Scientist: Which surface does the nanobody cover on this secreted protein from Alphaproteobacteria?

Colleague: A patch of strands with neighbouring loops and helices, mixing hydrophobic and polar side chains. All structures and outcomes here are computed, not measured.

Scientist: The target is MKKYRLATVALMLGSIFMATAAEARPDLRQMSCQQAQNMVRQHGAVVFTTGQHTYSMFVSNRSYCDFNQELFVQYGPTRDHRKCPVAYECKEPLFPRGGFNRWN

The starting nanobody is QVQLVESGGGLVQAGGSLRLSCAASRSISRIFLMGWYRQAPGKQRELVADIFRNGGTMYADSVKGRFTIARDNAKNTAYLQMNSLKPEDTAVYYCNAFLGSSLKHELWGQGTQVTVSS

Here is the predicted structure of the unmutated complex.
Amino acid sequence: MKKYRLATVALMLGSIFMATAAEARPDLRQMSCQQAQNMVRQHGAVVFTTGQHTYSMFVSNRSYCDFNQELFVQYGPTRDHRKCPVAYECKEPLFPRGGFNRWN
Amino acid sequence: QVQLVESGGGLVQAGGSLRLSCAASRSISRIFLMGWYRQAPGKQRELVADIFRNGGTMYADSVKGRFTIARDNAKNTAYLQMNSLKPEDTAVYYCNAFLGSSLKHELWGQGTQVTVSS
């Protein structure tokens, strides 16, 4: 009953537009903040679509980064939050602390 | 310009297996993320599997348990082992790579056809 009522309303109201579109990357704007956080935790790292032509890599830990990079909190727009702290990005620090001797 | 070259596609019966390979057209020192996409006629290109330099993987739900992605970082090569193939796996398979964690340098292969007959 509920599935048929939902399907009928969807057909009449254009919910069919939600069916089966496969995207190249998960779209951060189409999921809740908690869903996005859970996905990164479960997979370790996720590349999300974050805008019409943009994507970003979100990581759960430093093993996904280059040796000269550190973890920084990375925000992104989710369905329910404009600035969700989804996970981390890998970035070279402006002032590397213990890293001066790693490459020199 | 560096290009990705796919190989290993072809025709196979349902239930069969294929192994795709993707190699850089010349040596490159860093590939952060390699992956496979597929596009069936009249459909949007979809992600099949990703593999990070550290070995972490992500799979589309439609291929979990049947497909396995692997990479050889020394050769900058990714492999897609496709088992228990179904007619709905028929598509052009494209290799994809990102050279750095910023995802600004994206590379695509030309594609290789996989056809699964019933």
């Amino acid at each position: 009953m509920k599935k048929y009522r939902l399907a009928t309303v969807a057909l009449m109201l254009g919910s069919i537009f939600m069916a089966t579109a496969a995207e190249a990357r998960p779209d951060l704007r189409q999921m809740s903040c908690q869903q996005a956080q859970n996905m990164v935790r479960q997979h370790g790292a996720v590349v999300f679509t974050t805008g019409q032509h943009t994507y970003s890599m979100f990581v759960s830990n430093r093993s996904y980064c280059d040796f000269n990079q550190e973890l920084f909190v990375q925000y992104g727009p989710t369905r329910d939050h404009r600035k969700c702290p989804v996970a981390y990005e890998c970035k070279e620090p402006l002032f590397p602390r213990g890293g001066f001797n790693r490459w020199n | 310009q560096v290009q990705l070259v796919e190989s290993g596609g072809g025709l196979v019966q349902a239930g069969g297996s294929l192994r795709l390979s993707c190699a850089a057209s010349r040596s490159i020192s860093r590939i952060f993320l390699m992956g496979w996409y597929r596009q069936a006629p009249g459909k949007q290109r979809e992600l099949v599997a990703d593999i990070f330099r550290n070995g972490g993987t992500m799979y589309a739900d439609s291929v979990k348990g049947r497909f396995t992605i692997a990479r050889d970082n020394a050769k900058n090569t990714a492999y897609l082992q496709m088992n228990s193939l179904k007619p709905e796996d028929t598509a052009v398979y494209y290799c994809n790579a990102f050279l750095g964690s910023s995802l600004k340098h994206e590379l695509w292969g030309q594609g290789t056809q996989v056809t699964v007959s019933s």

Numbering is sequential along each chain, with no antibody scheme. Mutations are always in the binder, and the residues they touch are the target's.

The opening round changes L to F at position 33 and L to S at 103. L33 grazes R25 and V47; L103 rests against V47, Y55, S56 and M57. What happens?

Colleague: The pair ranks worse than the start, with no reliable placement on the target. Serine probably leaves that largely hydrophobic patch uncovered.

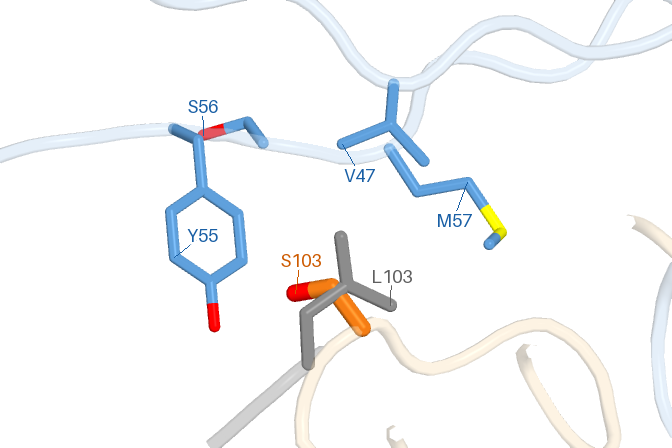
L to S at position 103 beside V47, Y55, S56 and M57, with the old side chain gray, the new orange and the target blue. Each close-up shows one of several predicted models, with close polar atoms joined by dashes; a bond that most other predictions lack is treated as absent in the text.

Scientist: And N to R at 54 with F to M at 98? N54 hydrogen-bonds to S63 and touches Y64; F98 leans on Y55.

Colleague: Worse, and the binding position is uncertain. Long arginine may not reproduce asparagine's short-range bonds.

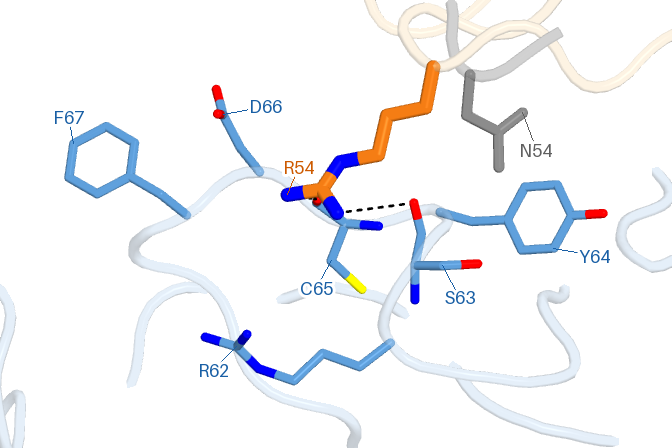
N to R at 54 near target S63, Y64 and D66.

Scientist: What about N to D at 54 and F to Y at 98, from those same contacts?

Colleague: This also ranks worse, without a dependable pose. Aspartate cannot donate a hydrogen bond as asparagine does, which may matter.

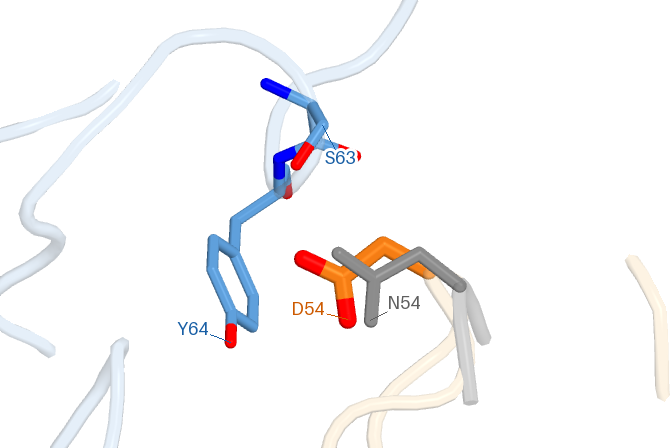
N to D at 54 by target S63 and Y64, overlaid on the earlier pose.

Scientist: Next, G to I at 56, which brushes Y64, and L to V at 103, on the V47 patch.

Colleague: The ranking falls and the pose is unresolved. Branched isoleucine might crowd a spot where glycine fits.

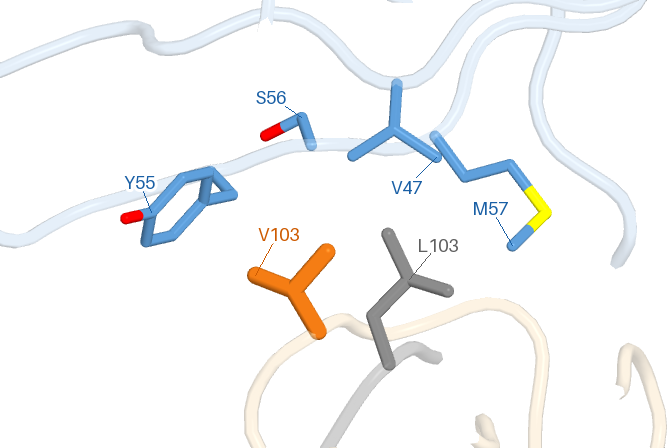
L to V at 103 beside target V47, Y55, S56 and M57.

Scientist: F to A at 98 replaces the ring against Y55, and S to F at 101 replaces a hydrogen-bond partner of Q69. The result?

Colleague: It ranks about level, so the start remains the current lead. A98 makes no consistent contact, while F101 meets M57, V59, E89 and C90. Binder F32 loses M57, and N54 loses its bond to the S63 backbone. Gains and losses plausibly cancel.

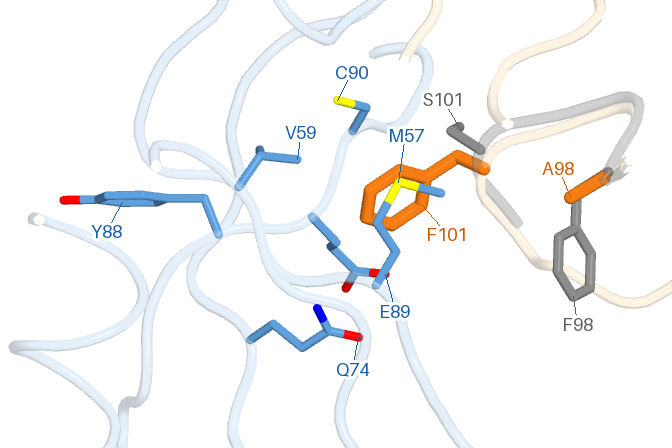
S to F at 101 and F to A at 98 near target M57, V59, E89 and C90, with the old binder overlaid on the new pose.

Scientist: Then N to T at 54, the S63 partner, and E to R at 106, which hydrogen-bonds to Y55?

Colleague: That ranks worse, with no convincing complex. Both mutations may disrupt hydrogen bonds, and one reverses a charge.

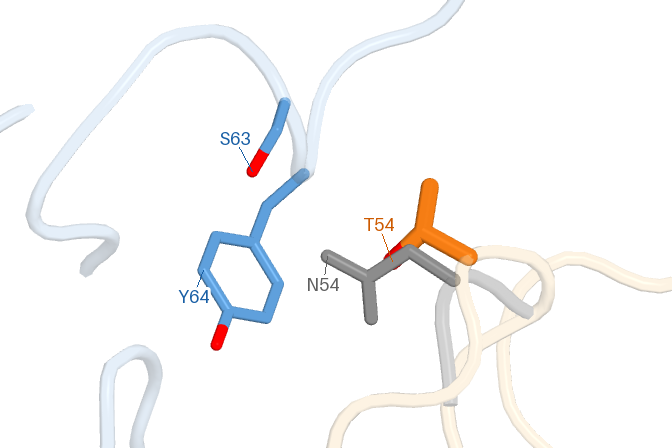
N to T at 54 beside target S63 and Y64.

Scientist: How about L to D at 33, near R25 and V47, with N to Y at 54, against S63 and Y64?

Colleague: Worse again, and placement is unclear. A charge beside V47 could be costly, as could tyrosine's bulk.

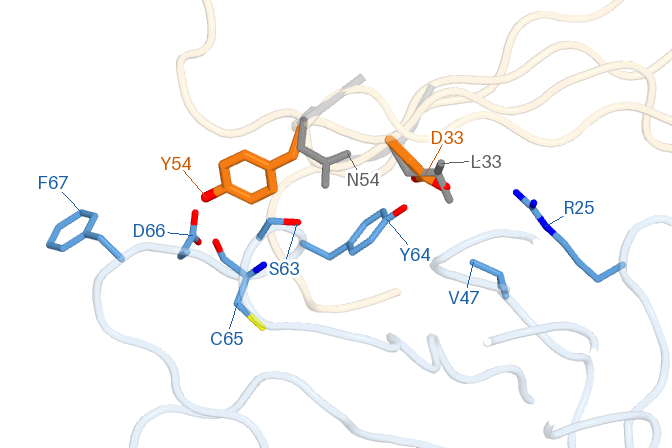
N to Y at 54 and L to D at 33 near target R25, V47, S63 and Y64, overlaid on the earlier pose.

Scientist: Now G to D at 56, T to N at 57 and N to Q at 96. The originals only skim Y64, H43 and R25, respectively.

Colleague: The trio ranks worse and finds no clear pose. Such faint contacts don't explain why.

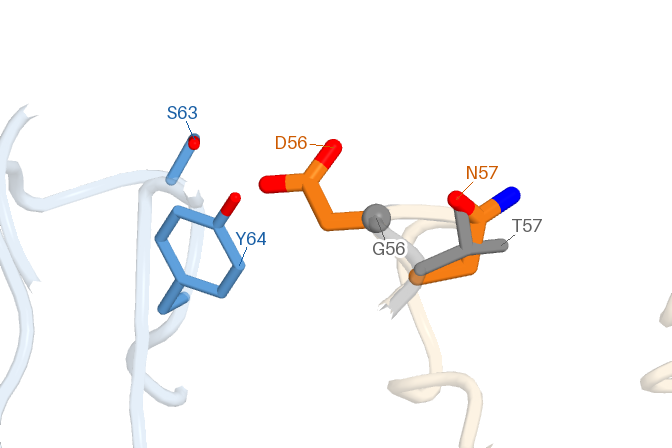
G to D at 56 and T to N at 57 near target S63 and Y64, overlaid on the earlier pose.

Scientist: Take L to A at 33, F to Y at 98 and S to A at 101. The old residues meet R25 and V47, Y55, and Q69, in that order.

Colleague: It ranks below the current lead, with an unreliable pose. The alanines offer less hydrophobic surface at 33 and no hydroxyl for Q69, and either might contribute.

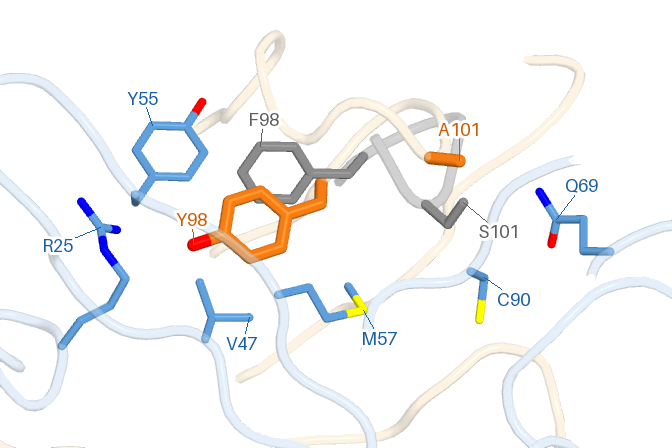
F to Y at 98 and S to A at 101 near target Y55, M57 and Q69.

Scientist: And F to L at 52, which lies against A45, M57 and Y64, plus S to G at 101, the Q69 partner?

Colleague: Another worse ranking, with no settled placement. Leucine may cover that surface less well than a flat ring.

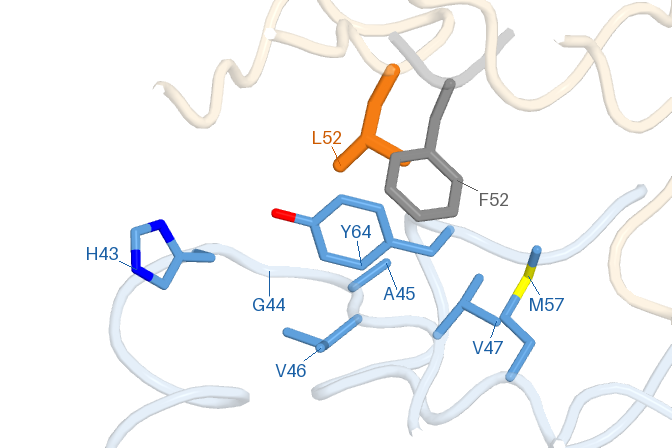
F to L at 52 near target A45, M57 and Y64.

Scientist: What of F to R at 32, which touches M57, and N to G at 54, bonded to S63?

Colleague: They rank worse, leaving the pose in doubt. Arginine likely suits methionine poorly, and glycine has no side chain for bonding. Every replacement at 54 so far accompanies a drop, though never alone.

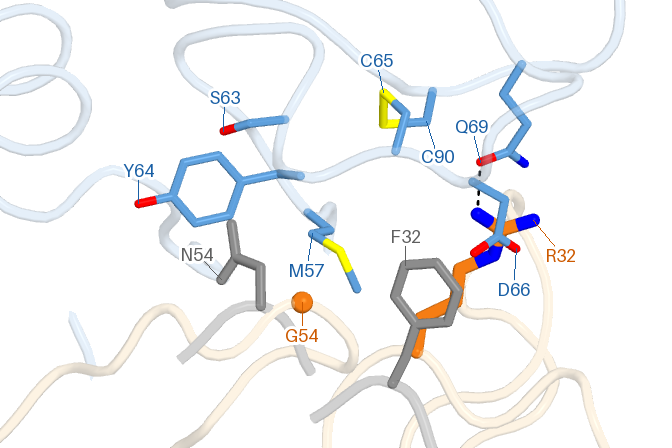
F to R at 32 and N to G at 54 near target M57, S63 and Y64.

Scientist: Next, L to I at 33, grazing R25 and V47, and T to I at 57, grazing H43.

Colleague: This ranks better and becomes the current lead. I33 lightly touches V47 and M57, and I57 still brushes H43. The contacts explain little, though these branched side chains may favor the binder's local strand shape.

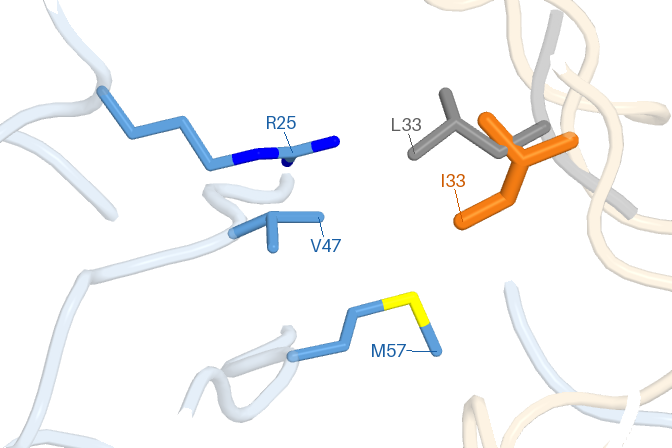
L to I at 33 near target R25, V47 and M57.

Scientist: On that lead, R to K at 53 and S to D at 101? R53 forms a salt bridge with D66 here, and S101 began as Q69's partner.

Colleague: It ranks far worse, with no trustworthy pose. Lysine keeps the charge but changes its geometry, and aspartate may be unwelcome near M57 and C90.

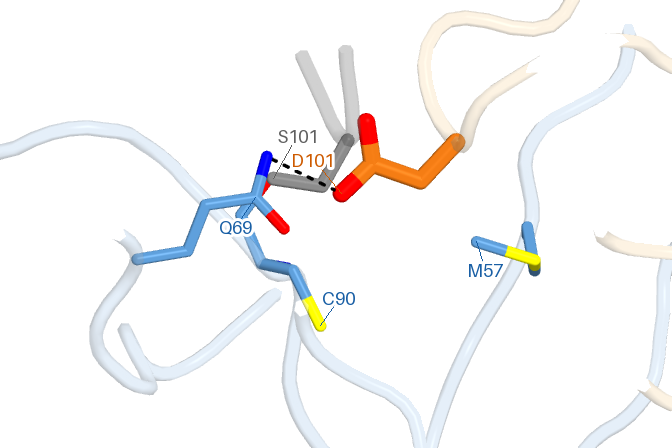
S to D at 101 near target M57, Q69 and C90.

Scientist: Then D to N at 50 and S to T at 102. D50, initially salt-bridged to R25, only skims V47 in this lead; S102 has no regular partner.

Colleague: The ranking is better, so both carry forward. Their contacts are unchanged and give no explanation, but shedding a charge that lacks a target partner might help.

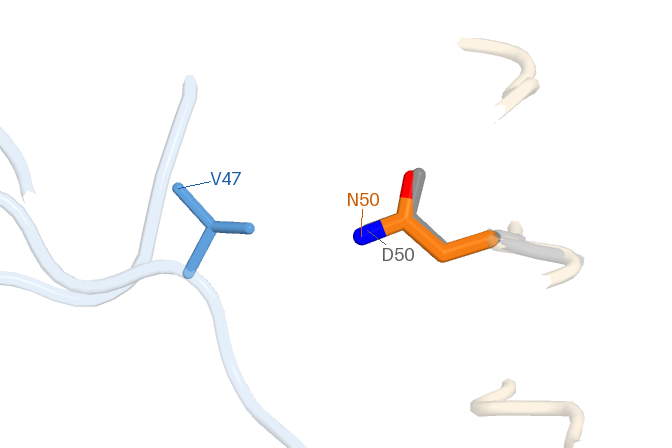
D to N at 50 by target V47, with the old binder overlaid on the new pose.

Scientist: What about G to S at 56, F to Y at 98 and L to A at 103? G56 brushes Y64, F98 meets R25 and Y55, and L103 covers its patch, with a backbone hydrogen bond to Y55.

Colleague: Far worse, and no firm pose emerges. Alanine, like serine earlier, is probably too small at 103.

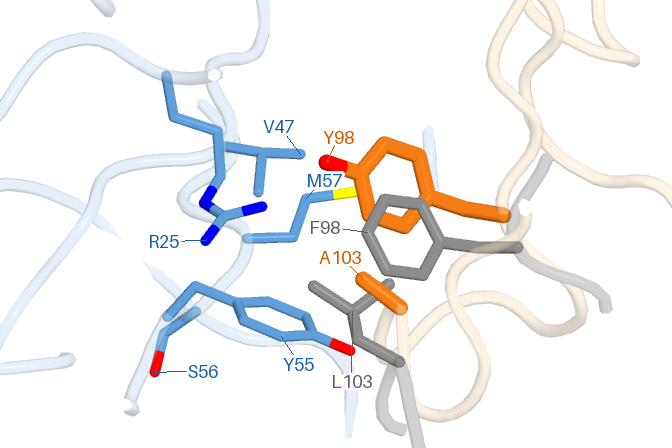
L to A at 103 and F to Y at 98 near target R25, V47, Y55 and M57.

Scientist: And F to Y at 52, G to S at 56 and L to V at 103? F52 rests on A45, M57 and Y64, and the others sit as just described.

Colleague: The combination ranks better and takes the lead, in a shifted pose. Y52 meets H43, A45 and V46, binder S56 hydrogen-bonds to H43, and V103 covers V47, Y55 and target S56. Binder F32 and R53 gain Y64, and I33 gains V46, while the R53 salt bridge and N54's bonds to S63 disappear. The new contacts around H43 may compensate. Serine at 56 and valine at 103 each appeared in worse designs, so context seems to matter.

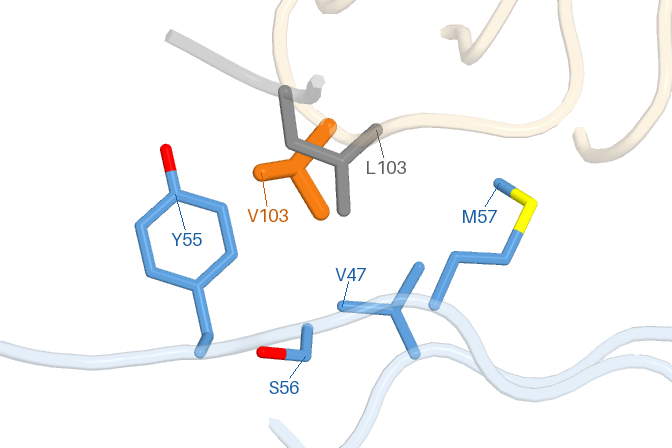
L to V at 103 against target V47, Y55, S56 and M57.

Scientist: Now F to Y at 98, L to I at 99 and H to N at 105. F98 touches V47, Y55 and M57; the other two have no persistent contact.

Colleague: This ranks better, and all three stay. Y98 keeps V47 and M57 and hydrogen-bonds to R25, while I99 and N105 still lack stable partners. Binder F32 loses M57, and Y37 loses its bond to R25. Tyrosine at 98 featured in worse designs earlier, so the shifted pose may be what suits its hydroxyl, though its effect is not isolated.

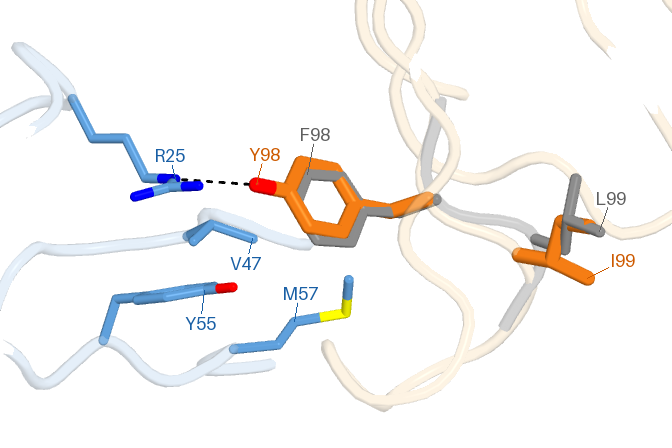
F to Y at 98 and L to I at 99 near target R25, V47, Y55 and M57.

Scientist: Which design comes out best overall?

Colleague: That last one, which ranks far better than the start and has a confidently predicted interface: QVQLVESGGGLVQAGGSLRLSCAASRSISRIFIMGWYRQAPGKQRELVANIYRNGSIMYADSVKGRFTIARDNAKNTAYLQMNSLKPEDTAVYYCNAYIGSTVKNELWGQGTQVTVSS

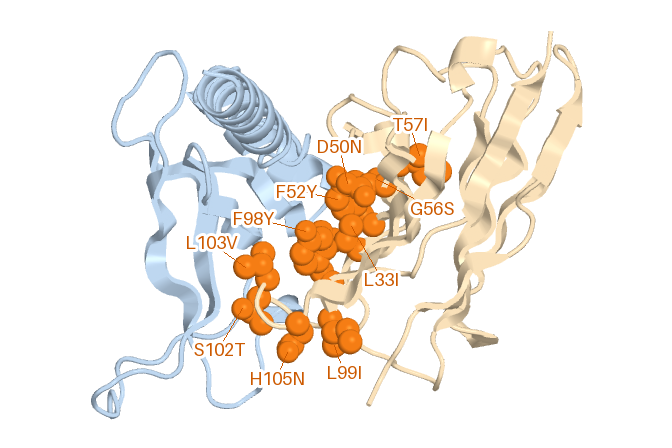
The final complex, target pale blue and binder pale orange, with side chains differing from the start as orange spheres.

Scientist: So what does this target want from a binder?

Colleague: The predictions favor hydrophobic cover for its strands: binder V103 and Y98 over V47 and M57, and Y52 and I33 at V46. Around that, binder F32 and R53 lean on Y64, and M58 on P26 and M39.

They also favor matched polar partners. Binder N54 and S56 hydrogen-bond around H43, Y98 and E106 engage R25, and R30 and framework R45 form salt bridges with D66 and E23.

They discourage alanine or serine at 103, replacing N54, and aspartate at 33, 56 or 101. Every round combines mutations, so these preferences remain inferences.